# Side-chain changes in a nanobody against a VapC toxin

The site on this Methanobrevibacter VapC family toxin, part of a type II toxin-antitoxin system, poses a mixed chemical problem. Its largely helical surface sets aromatic and aliphatic side chains among amides and charges, so a binder must cover nonpolar surface without stranding polar groups. Nothing here is measured: all structures and effects on binding are computed.

Target: MKYFLDTTFIVALFVSNDQWHSQSLKVYNRIKNHELVISNLVIAETVTVLKNKLKTKDISEIYNNLGNIFRVIDDNLIFDEAMDIFTKYDSTISFFDAMYVAVSKKEGINEIVSFDSDFDKIDGIVRVH

Starting nanobody: QVQLQESGGGLVQAGGSLRLSCAASGSTSNIATLGWYRQAPGKQRELVAHSLMFGVLDYADSVKGRFTISRDNAKNTVYLQMNSLKPEDTAVYYCNALVQNRYTPPYDYWGQGTQVTVSS

Co-folded model of the target and the binder:
């Protein structure tokens, strides 16, 4: 089975004082033997979110190693599909979330691992939390 | 590609302590988790504790406060300090390494197991 991991899950997993840290460990242990997928945008958003949570050295270590432990999908050609999704939901989800939905659908991934409940309204997507 | 060598099991009275070691060798650069599972007779193998990347430690609820996992990165060795042992901790303890990379499905490597027996 394949799982797309969004930024809320990645941050929860690797930031020990995140409100979702304990739950993220439970979820990770449930899915870790499956194909775990992120996109380039998840990496960019994760580094941005972490600037207020970790020291630069620790952020650099995470950045350098995310691609060593997760499959990374190139999402630079998905913007039109993401915009279609964003429009379908009348801007009630972020464009970042629309990108994550678009790349997941393109890759045949139906399950998004996230603590963001906005994914619950997306047709064809099951949020794993 | 990854070989795991366990040591430190044995027989101990309740309330006692043991320290398990697991040395990882071979292709160790993509180990996502390194740690310990256990299996008691007639039960499923369960997570005891493992170390994730970036210093994240994870423990089963039944061992929190009593067991401590630590890692010597220079030796690619993980240790499990088991204190305040109870008869219900009796099991075969297996070292486990989960290998992940961006191009292949994840794969688990297992040690042969070491018996821990806690007598009352």
């Amino acid at each position: 089975m394949k799982y797309f991991l969004d930024t809320t899950f990645i941050v929860a997993l690797f930031v020990s004082n995140d409100q979702w840290h304990s739950q993220s460990l439970k979820v990770y242990n449930r899915i870790k033997n499956h194909e775990l997928v992120i996109s380039n945008l998840v990496i960019a958003e994760t580094v941005t979110v972490l600037k207020n949570k970790l020291k630069t050295k620790d952020i650099s270590e995470i950045y350098n190693n995310l691609g060593n432990i997760f499959r990374v999908i190139d999402d630079n050609l998905i913007f039109d599909e993401a915009m279609d999704i964003f429009t379908k939901y009348d801007s009630t989800i972020s464009f970042f979330d629309a990108m994550y939905v678009a790349v997941s659908k393109k890759e045949g991934i139906n399950e998004i691992v996230s603590f963001d409940s906005d994914f619950d309204k997306i047709d064809g997507i099951v949020r794993v939390h | 590609q990854v070989q795991l060598q366990e040591s430190g099991g044995g027989l101990v009275q309740a309330g006692g302590s043991l320290r398990l070691s697991c040395a990882a060798s071979g292709s160790t650069s993509n180990i996502a988790t390194l740690g310990w599972y256990r299996q008691a007779p007639g039960k499923q193998r369960e997570l005891v504790a493992h170390s994730l990347m970036f210093g994240v430690l994870d423990y089963a609820d039944s061992v929190k406060g009593r067991f401590t996992i630590s890692r010597d990165n220079a030796k690619n060795t993980v240790y499990l300090q088991m204190n305040s042992l109870k008869p219900e901790d009796t099991a075969v303890y297996y070292c486990n390494a989960l290998v992940q990379n961006r191009y292949t499905p994840p794969y688990d490597y297992w040690g042969q197991g070491t018996q821990v027996t806690v007598s009352s």

Numbering is sequential along each chain and follows no antibody scheme.

## D58→S and L98→I

This pair comes out far behind the starting design in the prediction. Originally, binder D58 in CDR2 rests against target L25 and hydrogen-bonds to target N29, while binder L98 in CDR3 leans on target K32. Serine shortens the reach and isoleucine moves a branch point, but the variant cannot be placed reliably, leaving the cause open.

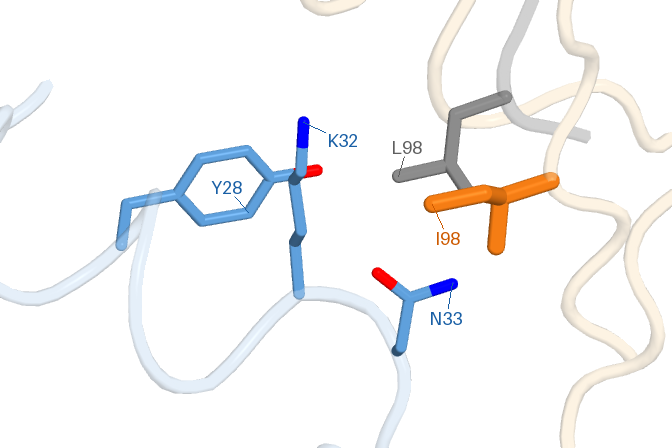
L98→I near target Y28, K32 and N33, with the old side chain gray, the new one orange and target residues blue. Dashes in these pictures mark polar contacts in a single prediction; the text counts only contacts that most of the models share.

## F54→W and D58→S

The variant is predicted to bind far worse. In CDR2, F54 lies against target F14, E61, I62 and N65; tryptophan instead meets target L13, F14 and I69. Binder S58 only grazes target N29, and binder N30 loses its hydrogen bond to the target N68 backbone. Either the larger ring or the shortened polar side chain could be responsible.

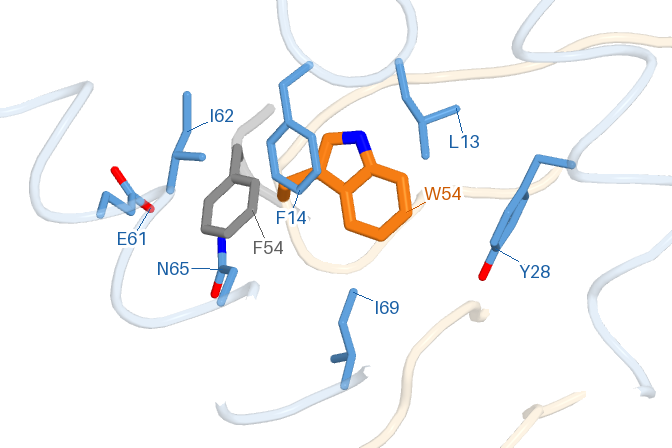
F54→W with target L13, F14, E61, I62, N65 and I69.

## F54→L and D108→G

These changes are computed to be strongly unfavorable. They remove the binder's ring beside target F14 and the CDR3 carboxylate that hydrogen-bonds to target N33. No dependable arrangement emerges to show which loss matters more.

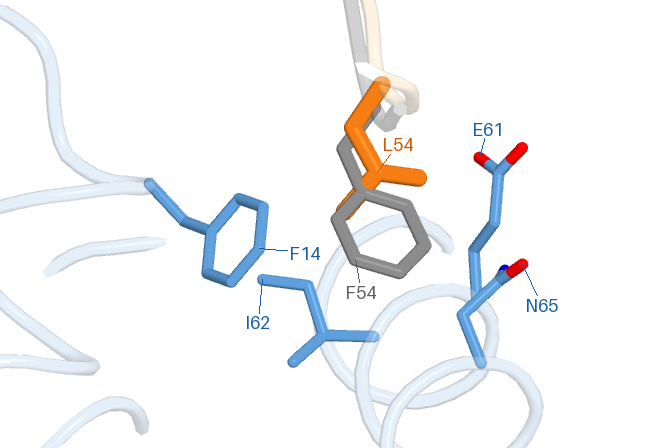
F54→L with target F14, E61, I62 and N65.

## M53→W and V99→T

This variant is expected to be a stronger binder, and both changes carry forward. Binder M53 touches target N65 and I69; tryptophan keeps I69 and reaches target F14 and Y28, plausibly because its broad ring suits aromatic neighbors. Binder position 99 makes no lasting contact before or after, though an indirect contribution remains possible.

Elsewhere, binder F54 gains target I69, and binder R102 hydrogen-bonds to the target backbone at G67 and N68. The binder gives up contacts from N30 to target N68, L52 to target L13, and Q100 to target I69.

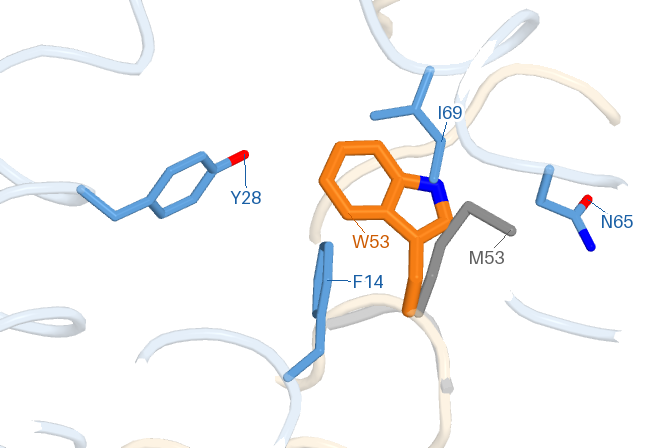
M53→W with target F14, Y28, N65 and I69.

## L52→Y and N101→I

The prediction puts this pair far behind the best design so far. Binder L52 sits against target Y28, while binder N101 merely brushes target N68 and I69. Tyrosine may be too bulky, but without a trustworthy placement that remains a guess.

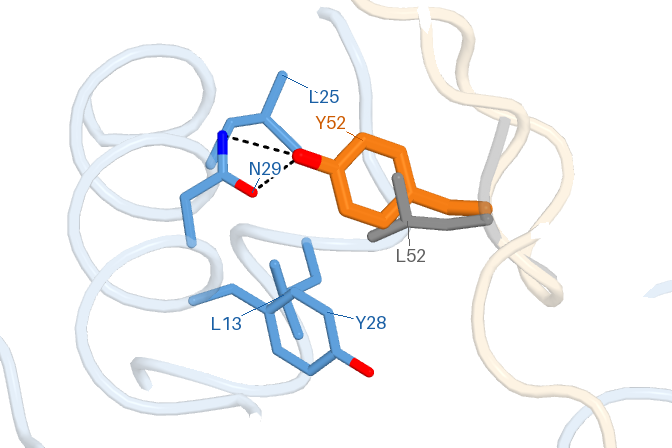
L52→Y with target L13, L25, Y28 and N29.

## F54→L and V56→F

Much weaker binding is expected. Both original binder residues contact target F14, and the changes effectively move an aromatic ring from position 54 to 56. The positions may not be interchangeable, although the modelled complex is too uncertain to interpret.

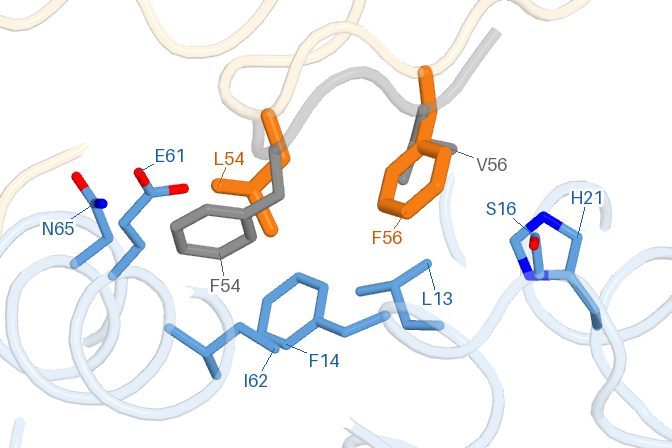
F54→L and V56→F with target L13, F14, H21, E61, I62 and N65.

## L52→I

This single change is computed to be favorable and is kept. Both isomers rest on target Y28, and binder W53 loses its contact with that ring. Branching nearer the backbone may help shape CDR2, but the contacts alone do not explain the gain.

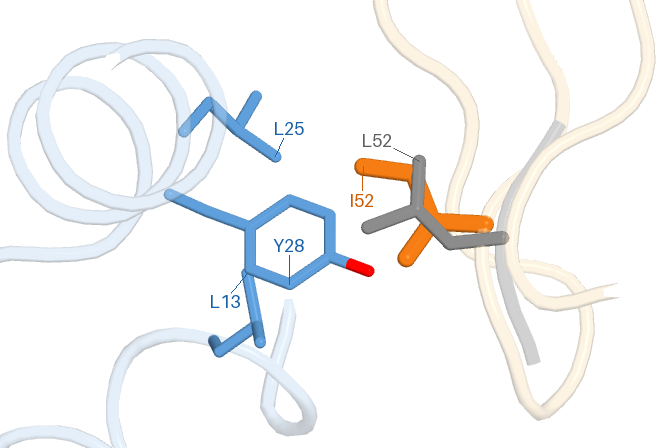
L52→I with target L13, L25 and Y28.

## A32→V and V56→L

The variant is predicted to bind much worse. Binder A32 in CDR1 skims target Y28, whereas valine meets target I69. Binder position 56 trades target F14 for L13 and L25. Although binder W53 gains contacts, binder F54 leaves target I69 and binder Q100 loses hydrogen bonds to target Y28 and the K32 backbone. The added bulk may displace polar partners.

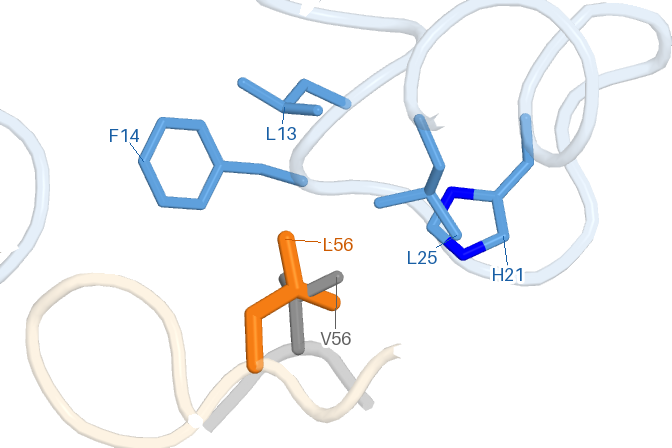
V56→L with target L13, F14, H21 and L25.

## V56→I and D108→G

Together these come out far behind in the prediction. Isoleucine retains target F14 and adds target L13, but glycine cannot replace the aspartate's hydrogen bond to target N33. Binder Q100 again loses its bonds to target Y28 and K32. Extra nonpolar contact apparently does not compensate.

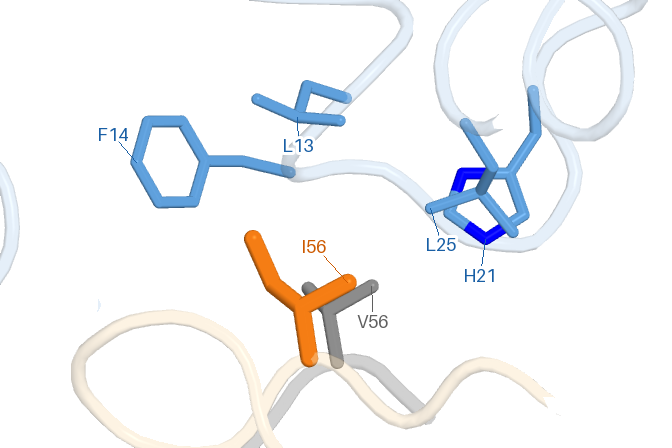
V56→I with target L13, F14, H21 and L25.

## H50→S and F54→L

A much weaker binder is expected here. Binder H50 hydrogen-bonds to target N29 and lies against target K32; serine maintains neither contact. Leucine keeps the phenylalanine's partners except target I69. Every variant containing F54→L has fared poorly, but none isolates it.

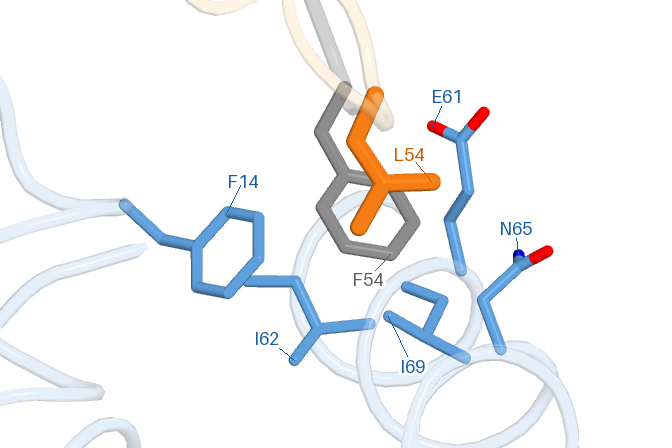
F54→L with target F14, E61, I62, N65 and I69.

## L98→V and Q100→S

Shortening these CDR3 residues is computed to be highly unfavorable. Valine still touches target K32, but serine bonds to the target I69 backbone in place of target Y28 and K32. Binder T33 gains a hydrogen bond to target Y28, binder Y37 replaces H50 in bonding to target N29, and binder F54 loses target E61. The rearranged network may be a poor substitute for glutamine's reach.

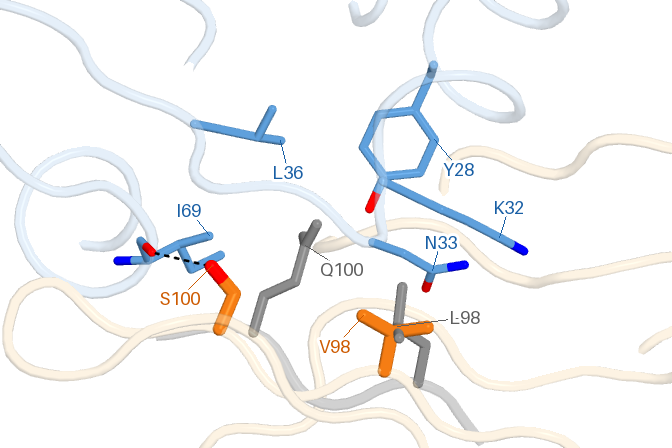
L98→V and Q100→S with target Y28, K32, N33 and I69.

## T33→S and L98→I

Predicted binding is far worse. Without threonine's methyl group, binder position 33 scarcely reaches target Y28, while isoleucine preserves contact with target K32. Binder W53 gains target Y28 and F70, but binder F54 loses target I62. Hydrogen bonds from binder Q100 to target Y28 and binder D108 to target N33 also disappear, suggesting that small shape changes spread across the interface.

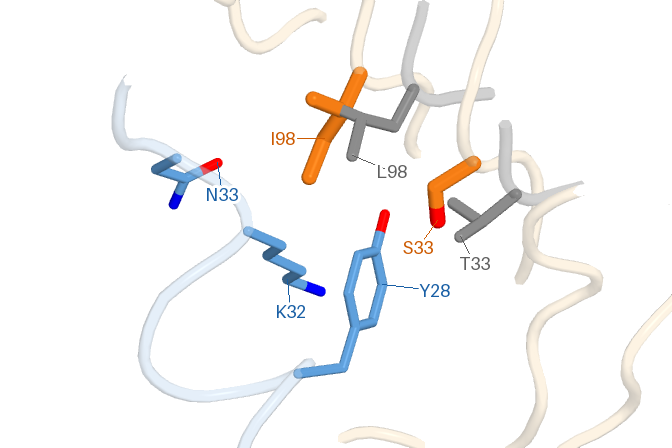
T33→S and L98→I with target Y28, K32 and N33.

## W53→E and F54→N

This variant comes out about level in the prediction and is not kept. The nanobody sits differently, with both positions leaving the patch around target F14 and I69. Glutamate lightly touches target H21, S22 and L25, and asparagine hydrogen-bonds to target S22. The tie therefore says little about polar residues in the original arrangement.

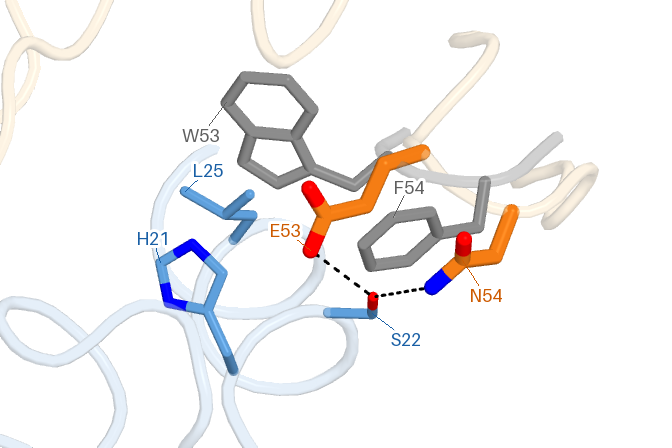
W53→E and F54→N near target H21, S22 and L25, with the old binder laid onto the new pose.

## N101→H and R102→K

The pair is predicted to bind better and joins the best design so far. Histidine, like asparagine, only skirts target N68 and I69. Lysine keeps arginine's packing and backbone-to-backbone bond with target N68, and exchanges the bond to target G67 for another to N68. That closer engagement may help, but the changes are not separated.

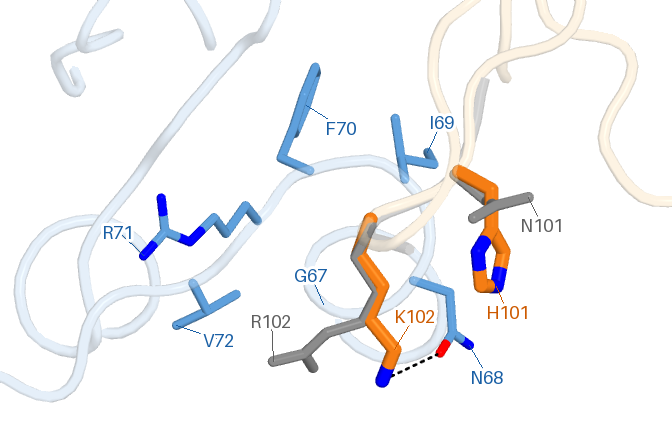
N101→H and R102→K with target G67, N68 and I69.

## F54→R

Arginine is computed to be very unfavorable. The phenylalanine's contacts with target F14, E61, I62, N65 and I69 vanish, the nanobody repositions, and arginine finds no stable partner. A charged group probably substitutes poorly for a ring covering nonpolar surface.

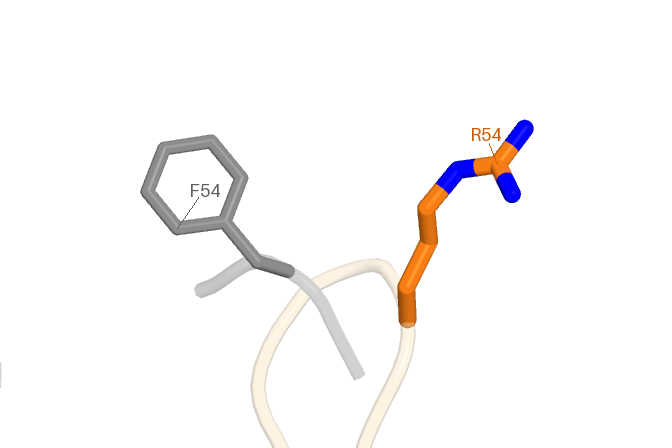
F54→R, with the old binder laid onto the new pose.

## D58→E

This conservative change lands far behind in the prediction. Glutamate retains aspartate's contacts with target L25 and N29, yet hydrogen bonds from binder H50 to target N29 and binder K102 to target N68 are lost. With charge unchanged, the extra length seems the likely disturbance.

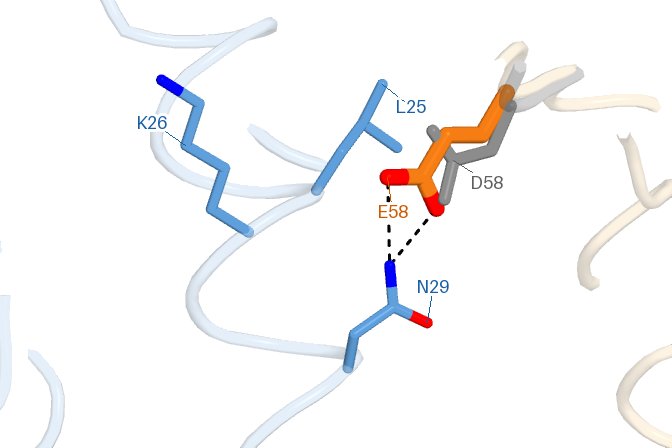
D58→E with target L25, K26 and N29.

## The resulting design

The overall best carries L52→I, M53→W, V99→T, N101→H and R102→K. It is predicted to bind far better than the start, with a confidently modelled interface.

Final nanobody: QVQLQESGGGLVQAGGSLRLSCAASGSTSNIATLGWYRQAPGKQRELVAHSIWFGVLDYADSVKGRFTISRDNAKNTVYLQMNSLKPEDTAVYYCNALTQHKYTPPYDYWGQGTQVTVSS

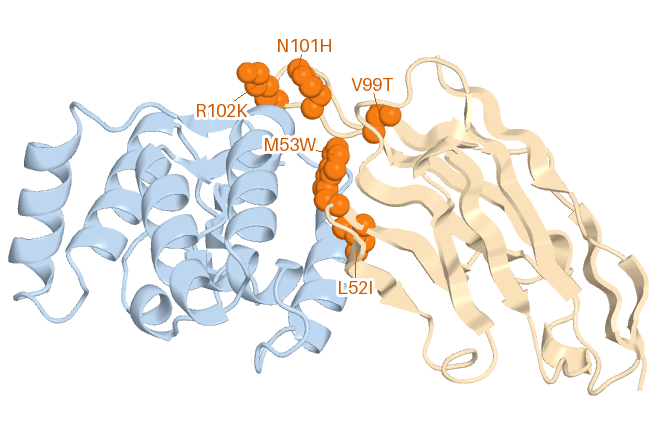
The whole final complex, with the target pale blue, the binder pale orange and changed side chains as orange spheres.

## What this target wants

The predictions favor a nonpolar CDR2 core: aromatic W53 and F54 over target F14 and I69, compact V56 beside target F14, and branched I52 with CDR1 T33 against target Y28. Binder L98 and P106 extend the packing along target K32 to H34.

Around this core, they favor polar side chains of matching reach: binder H50 and D58 for target N29, Y37 for target K32, Q100 for target Y28 and the K32 backbone, K102 for target N68, and D108 for target N33.

The clearest changes to avoid are F54→R and D58→E, each predicted to be unfavorable alone. Enlarging binder position 56, reshaping L98 or trimming the hydrogen-bonding side chains also looks unfavorable, though that evidence comes only from paired changes.